The target was a W2 domain-containing protein from Bilateria, possibly a single domain of it: MTVLLKYITQESSSGFGSDEKALAEKETSLLKRYQPVLHAFLRDKSSLQLVAVYSLQMHFHALGFPRGHLLRWFVMLYDMEIVDEEAFLNWKEDVTDAYPGKGQALFQVNQWLTWLQEAESEEEDGDD

The starting binder was an antibody Fv, numbered sequentially along each chain: VH: EVQLQQSGPELVKPGASVKISCKTSGYIFTFIAIYWVKQSLGKSLEWIGGNLLFIRKTTYKQFFKGKATLTVDKSSSTAYMELRSLTSEDSAVYYCARTEGLDEGYTAFWGQGTSVTVSS VL: DIVMTQSQKFMSTSVGDRVSVTCKSSQNVLDYLAWYQQKPGQSPKALIYSASTRVSGVPDHFTGSGSGTDFTLTISNVQSADLAEYFCQQNYSPRLTFGGGTKLEIK

In silico complex, binder last:
């Protein structure tokens, strides 16, 4: 599973060029292709979802946290129901500091996580 | 290349409903937010609410809860706003606007506006 | 909701002058602040985002500054084409809010 995510992130970024739109489309297309497999391993598995989030943190740390890339992956995994809100919050609140780049990762994704939490609170009567 | 095309002007009676469409060319539709804004004649821009696709939520300004319903059809890349129980206070130009993507949460692209006139 | 206040509703100026449009937020919005221009009969157009970043294609005589609660849009060497209304907008909260607008009059 971690190897599959690593493959997908590497394969999606393998092309030459700096066209962020084309890169985002390639990333989305590859994730959709592997979504059934990722669901089979990760859906409803909060601890495995947390491992997947840390895998992404380490991957983008090695790349120097290109602007918006980690966030894009968080949004894609959330939208495709591969990683649930609980796993992202567990990742945010985890203080073990076992893996590099947590601070830079938080800086990039914290607004998205806050909006995810606030929007649910403001809709309080939501039908989940 | 990003265009937001809104449906045409509406002339409606008090108490009726109207549904405004906003079609956009989708770069990555799930990465955007689509907001709706009201502008009465000679007045400021008033946020109504938005479909925040990147968090799969819909938000409303409190005043517009019960007045407006915001929906999205992903297959056609079209957002809709339904306004119900119309009164003369609802006469305005209504804009849809969207973010560019995930990078900046500002409304980079705006539709042409839809004039709604509620005749007494 | 976060209240955005533009205390000047109208500003009168001359071509070639420098004008500053101010905007205050009711709470800290960091740099999550955008400026929009709306010419008569047109939709709003984005000028500045992230408080000071100019949108591509926007003339460099538009400058955004400030952070936190106090923001300024500066128009240097004002041109007749700058006749418009200017709005600030915060996107710190998912509940976006706009300032009341400032109409710039030339002359």
């Amino acid at each position: 599973m971690t190897v599959l995510l690593k493959y997908i992130t590497q394969e999606s970024s393998s092309g030459f060029g700096s066209d962020e739109k084309a890169l985002a489309e390639k990333e989305t297309s590859l994730l959709k292709r592997y979504q059934p497999v990722l669901h089979a391993f990760l859906r409803d598995k909060s601890s495995l979802q947390l491992v997947a989030v840390y895998s992404l943190q380490m991957h983008f740390h090695a790349l120097g946290f290109p602007r918006g890339h980690l966030l894009r992956w968080f949004v894609m995994l959330y939208d495709m129901e591969i990683v649930d809100e609980e796993a992202f919050l567990n990742w945010k609140e985890d203080v073990t500091d076992a893996y590099p780049g947590k601070g830079q990762a938080l800086f990039q994704v914290n607004q998205w996580l806050t909006w995810l939490q606030e929007a649910e609170s403001e809709e309080e009567d939501g039908d989940d | 290349e990003v265009q937001l095309q809104q449906s045409g002007p509406e002339l409606v009676k008090p108490g009726a409903s109207v549904k405004i469409s906003c079609k956009t060319s989708g770069y990555i539709f799930t990465f955007i937010a689509i907001y709706w804004v009201k502008q009465s004649l000679g007045k400021s821009l008033e946020w109504i609410g938005g479909n925040l696709l990147f968090i799969r939520k819909t938000t409303y300004k409190q005043f517009f809860k019960g007045k407006a319903t915001l929906t999205v059809d992903k297959s056609s890349s079209t957002a809709y706003m339904e306004l119900r129980s119309l009164t003369s206070e609802d006469s305005a130009v209504y804009y849809c606007a969207r973010t560019e993507g995930l990078d900046e949460g500002y409304t980079a692209f705006w539709g042409q506006g839809t004039s709604v006139t509620v005749s007494s | 909701d976060i209240v955005m206040t533009q205390s000047q509703k109208f500003m009168s100026t001359s071509v070639g002058d420098r004008v500053s449009v101010t905007c205050k937020s009711s709470q800290n919005v960091l740099d999550y602040l955008a400026w929009y221009q709306q010419k008569p009969g047109q939709s709003p157009k984005a000028l500045i985002y992230s408080a000071s970043t100019r949108v591509s294609g926007v003339p460099d005589h538009f400058t955004g500054s400030g952070s936190g609660t106090d923001f300024t849009l500066t128009i240097s060497n004002v041109q007749s084409a700058d006749l418009a209304e200017y709005f600030c907008q915060q996107n710190y909260s998912p509940r976006l809010t706009f300032g009341g607008g400032t109409k710039l009059e030339i002359k």

The site was mostly helical. Its hydrophobic residues included Leu71, Val75, Met76, Trp112, Trp115 and Leu116, and its charged residues included Arg67, Arg72, Asp79 and Glu81. Heavy Phe31, Phe54, Ile55 and Leu102 covered much of the hydrophobic surface, while the light chain met target Gln111 and Trp115.

All structures and binding outcomes here were predicted computationally, and none was measured. Each variant was compared with the parent, the best design up to that point. Binder residues are marked heavy or light.

## Variant 1

Heavy F31I, T58G and E104D with light S93T made predicted affinity fall sharply. In the parent, heavy Phe31 lay against target Arg72, Val75 and Met76, while the other three residues made little or no contact. Loss of the aromatic ring was a plausible cause, but the variant had no reliable pose to inspect.

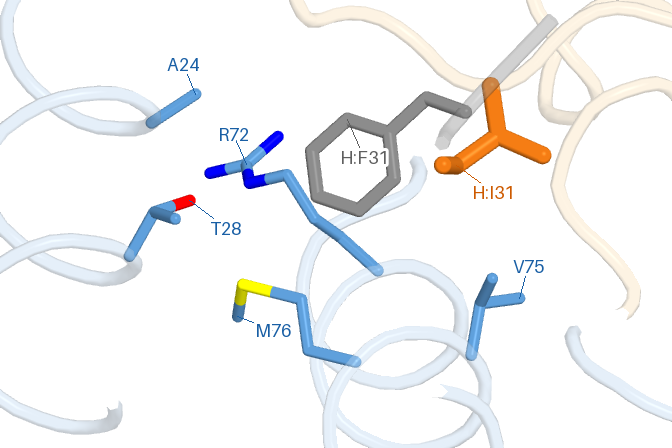
Heavy F31I is shown near target Arg72, Val75 and Met76, with the old side chain gray, the new one orange and target residues blue. Throughout, dashed lines are the polar contacts of just the one model drawn; a bond that most other predictions lack is treated as absent in the text.

## Variant 2

Heavy I55V and R56S with light Y32S and S93G were predicted to be severely damaging. Heavy Ile55 had contacted target Trp112, Trp115 and Leu116, heavy Arg56 had formed a salt bridge with target Glu81, and light Tyr32 had rested on target Gln111. Every substitution shortened a side chain, which may explain why the binder could no longer be placed with confidence.

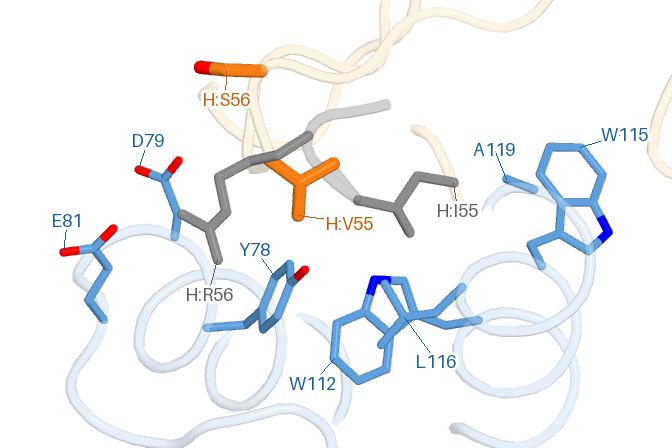
Heavy I55V and R56S are overlaid on the parent's pose, near target Glu81, Trp112 and Trp115.

## Variant 3

With heavy Y27M, T30E, L52R and T58W, the antibody was much less likely to bind, by the model. Its position became uncertain. Heavy Thr30 had hydrogen-bonded to target Asp79, so a glutamate there may have been repelled, and heavy Arg52 may have brought an unsuitable charge near target Trp115.

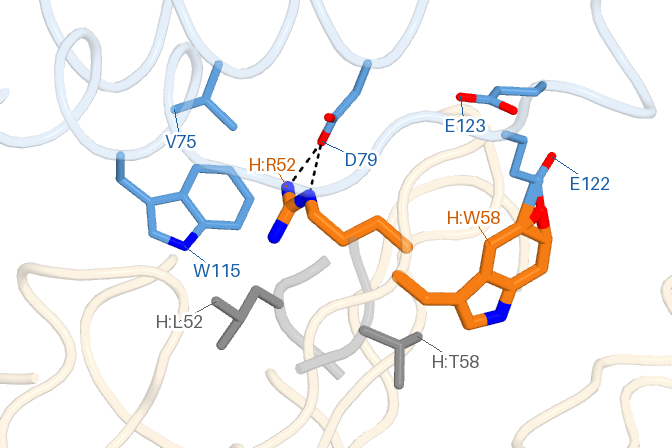
Heavy T58W and L52R are shown with target Val75, Trp115 and Glu122.

## Variant 4

Heavy Y27W, I55V and R56D with light Y32S were expected to hurt greatly. No dependable pose emerged. Heavy Arg56 had lain against target Tyr78 while pairing with Glu81, and a short, negative aspartate probably suited neither role, although the other substitutions could also have contributed.

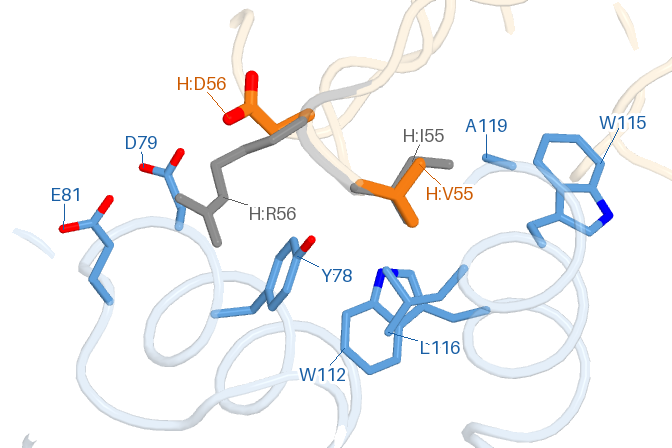
Heavy I55V and R56D are shown with target Tyr78, Glu81 and Trp112.

## Variant 5

Heavy I28L and T30I with light V55A and N91Y were predicted to be tolerated, with no clear gain, so the parent was kept. Heavy Ile30 exchanged the hydrogen bond to target Asp79 for packing against Met76 and Asp79. Heavy Leu28 only grazed target Ala24, whereas isoleucine had engaged both Ala24 and Glu25. The gain and loss may have cancelled, and contacts at the two light positions did not change.

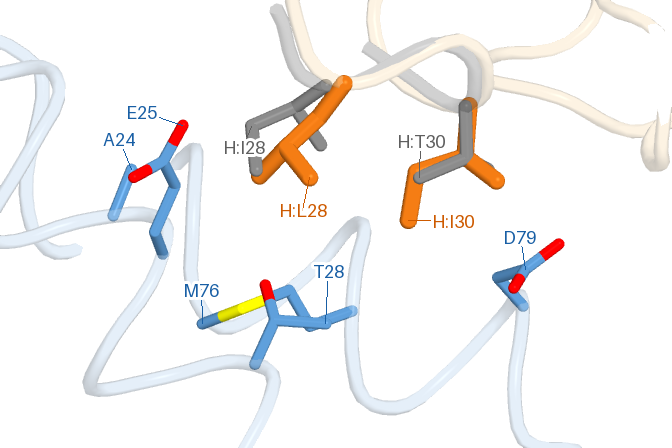
Heavy T30I and I28L are shown with target Ala24, Glu25, Met76 and Asp79.

## Variant 6

Light L96Y alone lowered predicted affinity. The tyrosine pressed against target Trp115, which leucine had only brushed, but the pose shifted. The larger ring may have gained its contact at the expense of the overall fit.

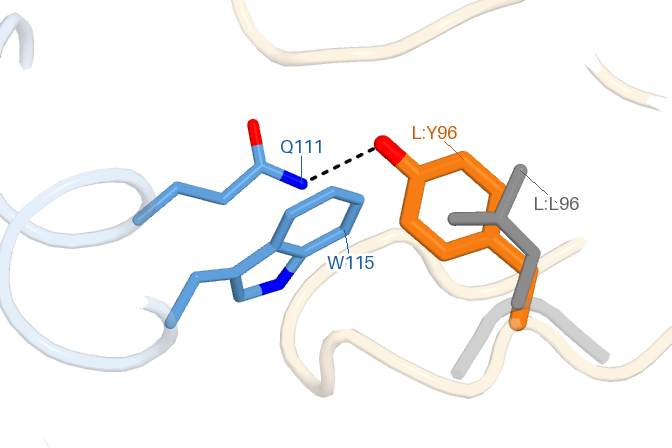
Light L96Y is shown near target Gln111 and Trp115, with the parent overlaid on the new pose.

## Variant 7

The single substitution heavy F31L was predicted to be damaging. Leucine kept the contacts with target Arg72 and Val75 but lost Met76, and new packing between light Asn91 and target Trp115 did not make up the difference. This surface appeared to favor the reach and broad face of phenylalanine over a smaller hydrophobic group.

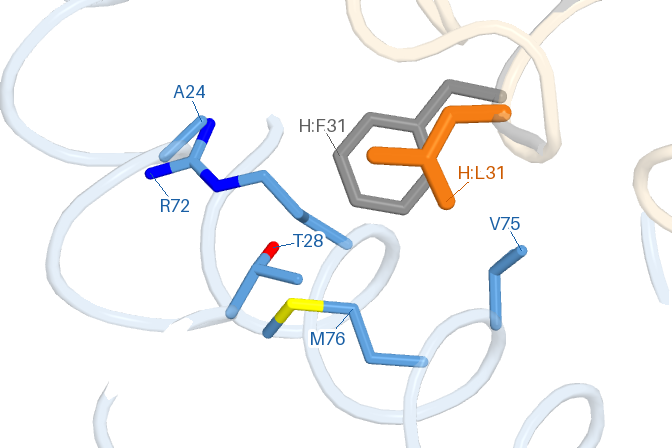
Heavy F31L is shown with target Arg72, Val75 and Met76.

## Variant 8

Combining heavy Y27N, R56L and K57Q with light Y32R caused a large fall in predicted affinity. The model could not settle on a complex. All four original residues had touched the target, and replacing heavy Arg56 and Lys57 removed two positive charges near an acidic region, which probably weakened electrostatic attraction.

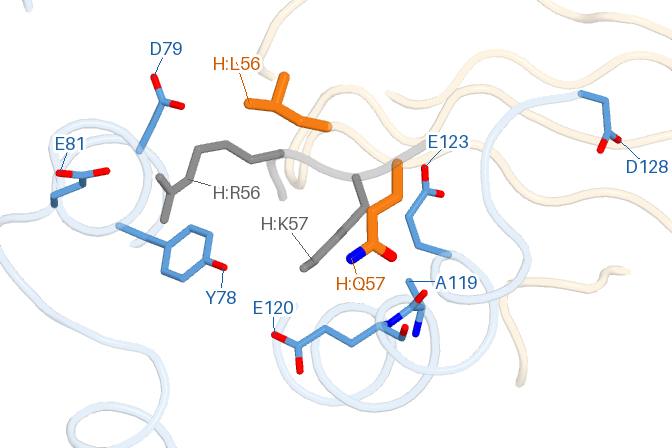
Heavy K57Q and R56L are shown with target Tyr78, Glu81, Ala119 and Glu120.

## Variant 9

Light P94A left predicted affinity about the same and was not carried forward. In a shifted pose, the alanine retained contact with target Trp115, reached Thr114 and made a backbone hydrogen bond with Glu118. Gains elsewhere included a salt bridge from heavy Glu100 to target Arg67. These may have been offset as heavy Ile28 left target Ala24 and Glu25, and heavy Phe31 left target Met76.

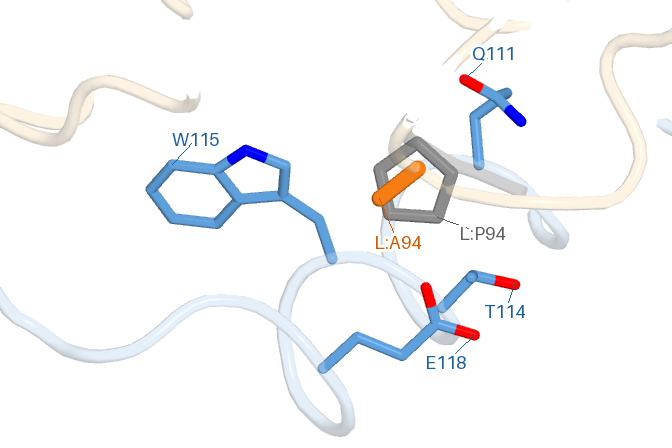
Light P94A is shown near target Thr114, Trp115 and Glu118, with the parent overlaid on the new pose.

## Variant 10

Heavy R56Y and T58I with light R95Y and L96Q made binding far less likely, by the model. The resulting pose was unreliable. Of the four original residues, only heavy Arg56 had made substantial contact. Tyrosine could not reproduce its salt bridge with target Glu81, which may account for part of the loss.

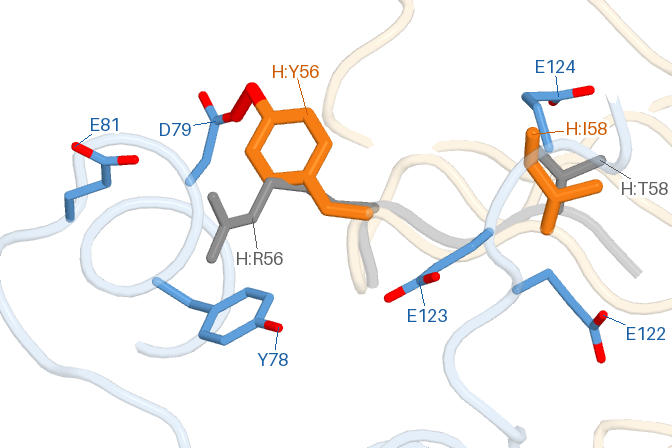
Heavy R56Y and T58I are shown with target Tyr78, Glu81 and Glu122.

## Variant 11

Heavy D103E alone was predicted to be advantageous, and this variant became the parent. Aspartate had skimmed target Arg67, while the longer glutamate also lightly touched Gly68 and Arg72. Heavy Tyr106 now settled against target Gln111 and Trp115, and light Asn91 gained a backbone hydrogen bond with target Trp115, although heavy Lys74 lost its salt bridge to target Asp79. Because the glutamate's own contacts were faint, the benefit may have come from adjustment of the surrounding loops.

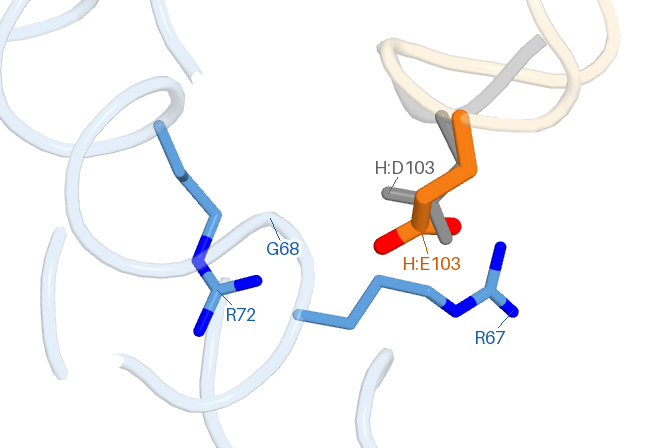
Heavy D103E is shown with target Arg67, Gly68 and Arg72.

## Variant 12

When heavy I28L was made alone, predicted affinity fell. Leucine held on to target Ala24 but lost Glu25. Heavy Tyr27 picked up that contact, and heavy Lys74 regained its bridge to target Asp79, without rescuing the variant. Since leucine and isoleucine are the same size, the result suggested a preference for branching close to the backbone.

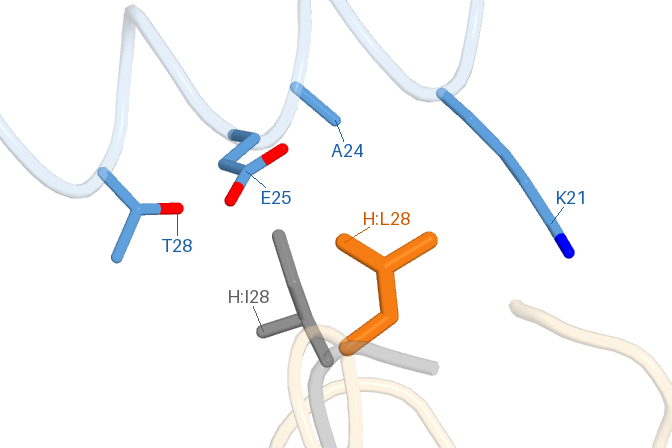
Heavy I28L is shown with target Lys21, Ala24, Glu25 and Thr28.

## Variant 13

Light N91Y on its own was expected to hurt. Asparagine had made backbone hydrogen bonds with target Gln111 and Trp115, whereas tyrosine scarcely reached either. The pose moved, and heavy Leu52 and Tyr106 both lost their packing on target Trp115. The bulky ring probably disturbed an arrangement that was not yet in place when variant 5 tolerated it.

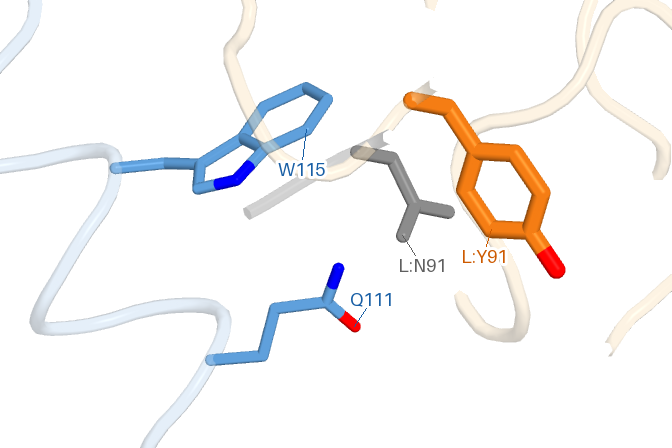
Light N91Y is shown with target Gln111 and Trp115.

## Variant 14

Heavy L52P, E100N and L102P with light N91Y were predicted to be damaging. Heavy Pro52 still met target Trp115, but heavy Pro102 lost target Arg72 while keeping Leu71 and Val75. The binder shifted, forming some new contacts and drawing heavy Tyr106 off target Gln111 and Trp115. Light N91Y had done similar harm alone, so the cost of the prolines was unclear.

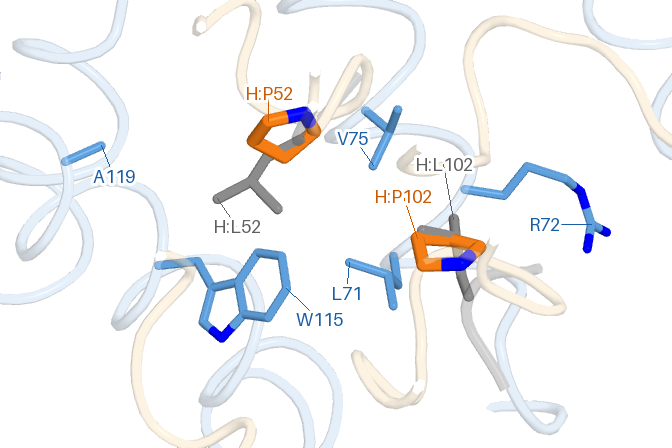
Heavy L102P and L52P are shown with target Leu71, Arg72, Val75 and Trp115.

## Variant 15

With heavy F31Q, F54L and Y106L and light N91L, predicted affinity dropped steeply. No trustworthy complex was obtained. The three heavy-chain rings had together covered much of the site, including target Val75, Met76, Trp112 and Trp115. Smaller or more polar replacements probably covered it poorly.

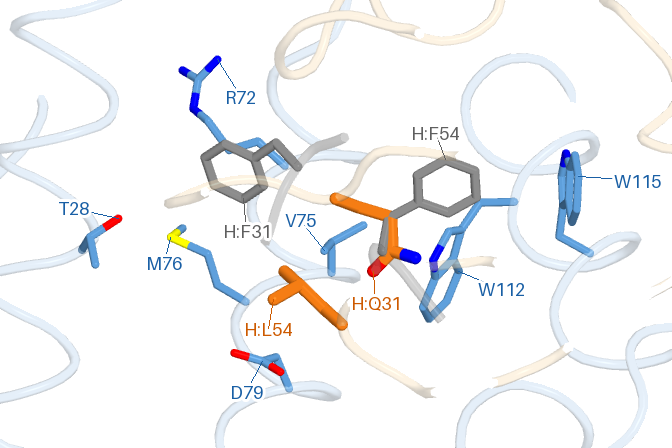
Heavy F31Q and F54L are shown with target Val75, Met76, Trp112 and Trp115.

## Variant 16

Heavy T30I, E104D and G105L with light D31N raised predicted affinity, and all four were carried forward. Heavy Ile30 added target Met76 to the existing Asp79 contact. Heavy Asp104 formed a salt bridge with target Arg67, which the glutamate had only grazed, and heavy Glu103 now paired with the same arginine. Where glycine had made no stable contact, heavy Leu105 lay against target Gln111 and Trp115, taking over from heavy Tyr106.

Light Asn31 made no lasting contact, and light Asn91 lost its hydrogen bond to target Trp115. Both charge pairing and hydrophobic packing plausibly helped, but no substitution could be credited separately.

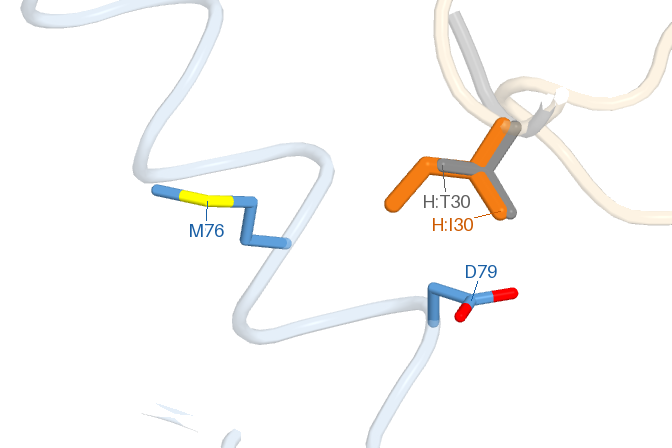
Heavy T30I is shown with target Met76 and Asp79.

## Variant 17

Heavy Y27M, Y35R, I55V and E103D were expected to hurt badly. Heavy Val55 kept target Trp112 and Leu116 but lost Trp115. Heavy Asp103 preserved the salt bridge to target Arg67 but no longer packed against it or Gly68. Heavy Met27 and Arg35 lost the faint contacts of their predecessors, and heavy Ile28 came away from target Ala24 and Glu25. Several packing losses appeared to have added up.

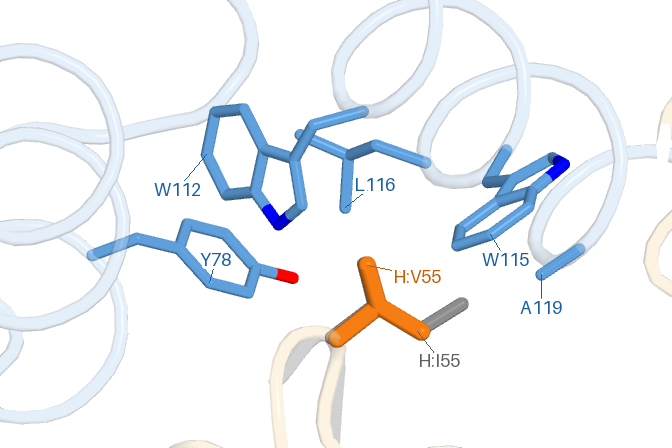
Heavy I55V is shown with target Trp112, Trp115 and Leu116.

## The final design

Variant 16 was the best design overall: VH: EVQLQQSGPELVKPGASVKISCKTSGYIFIFIAIYWVKQSLGKSLEWIGGNLLFIRKTTYKQFFKGKATLTVDKSSSTAYMELRSLTSEDSAVYYCARTEGLEDLYTAFWGQGTSVTVSS VL: DIVMTQSQKFMSTSVGDRVSVTCKSSQNVLNYLAWYQQKPGQSPKALIYSASTRVSGVPDHFTGSGSGTDFTLTISNVQSADLAEYFCQQNYSPRLTFGGGTKLEIK

It carried heavy T30I, D103E, E104D and G105L and light D31N. By the model, it was far more likely to bind than the starting antibody, and its interface was predicted with confidence.

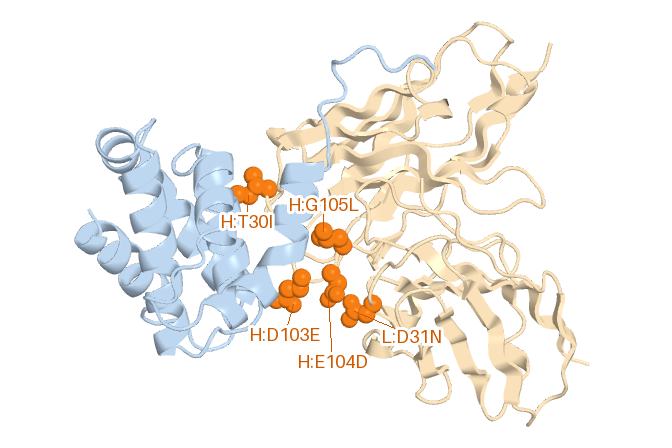
The final complex is shown with the target pale blue, the binder pale orange and side chains that differ from the start as orange spheres.

## What the predictions favored

The predictions favored broad hydrophobic coverage of the target helices. Heavy Ile30, Phe31 and Leu102 covered the region around target Val75 and Met76, while heavy Leu52, Phe54, Ile55 and Leu105 gathered around target Trp115, supported by light Tyr92, Pro94 and Leu96. Single substitutions supported phenylalanine at heavy 31 and isoleucine at heavy 28, with leucine a poorer choice at both.

Complementary charges accompanied this packing. Heavy Glu103 and Asp104 faced target Arg67, with glutamate preferred to aspartate at heavy 103. Heavy Arg56 paired with target Glu81, and light Arg95 with target Glu122. Every variant that replaced heavy Arg56 or shortened heavy Ile55 was predicted to be far worse, although each carried other substitutions too.

Added bulk was not always useful, since tyrosine at light 91 or 96, tested alone, moved the pose and lowered predicted affinity. The predictions thus favored keeping the heavy-chain aromatic and branched side chains that met the target, matching the charges of target Arg67 and Glu81, and avoiding large rings at those two light-chain positions beside target Trp115.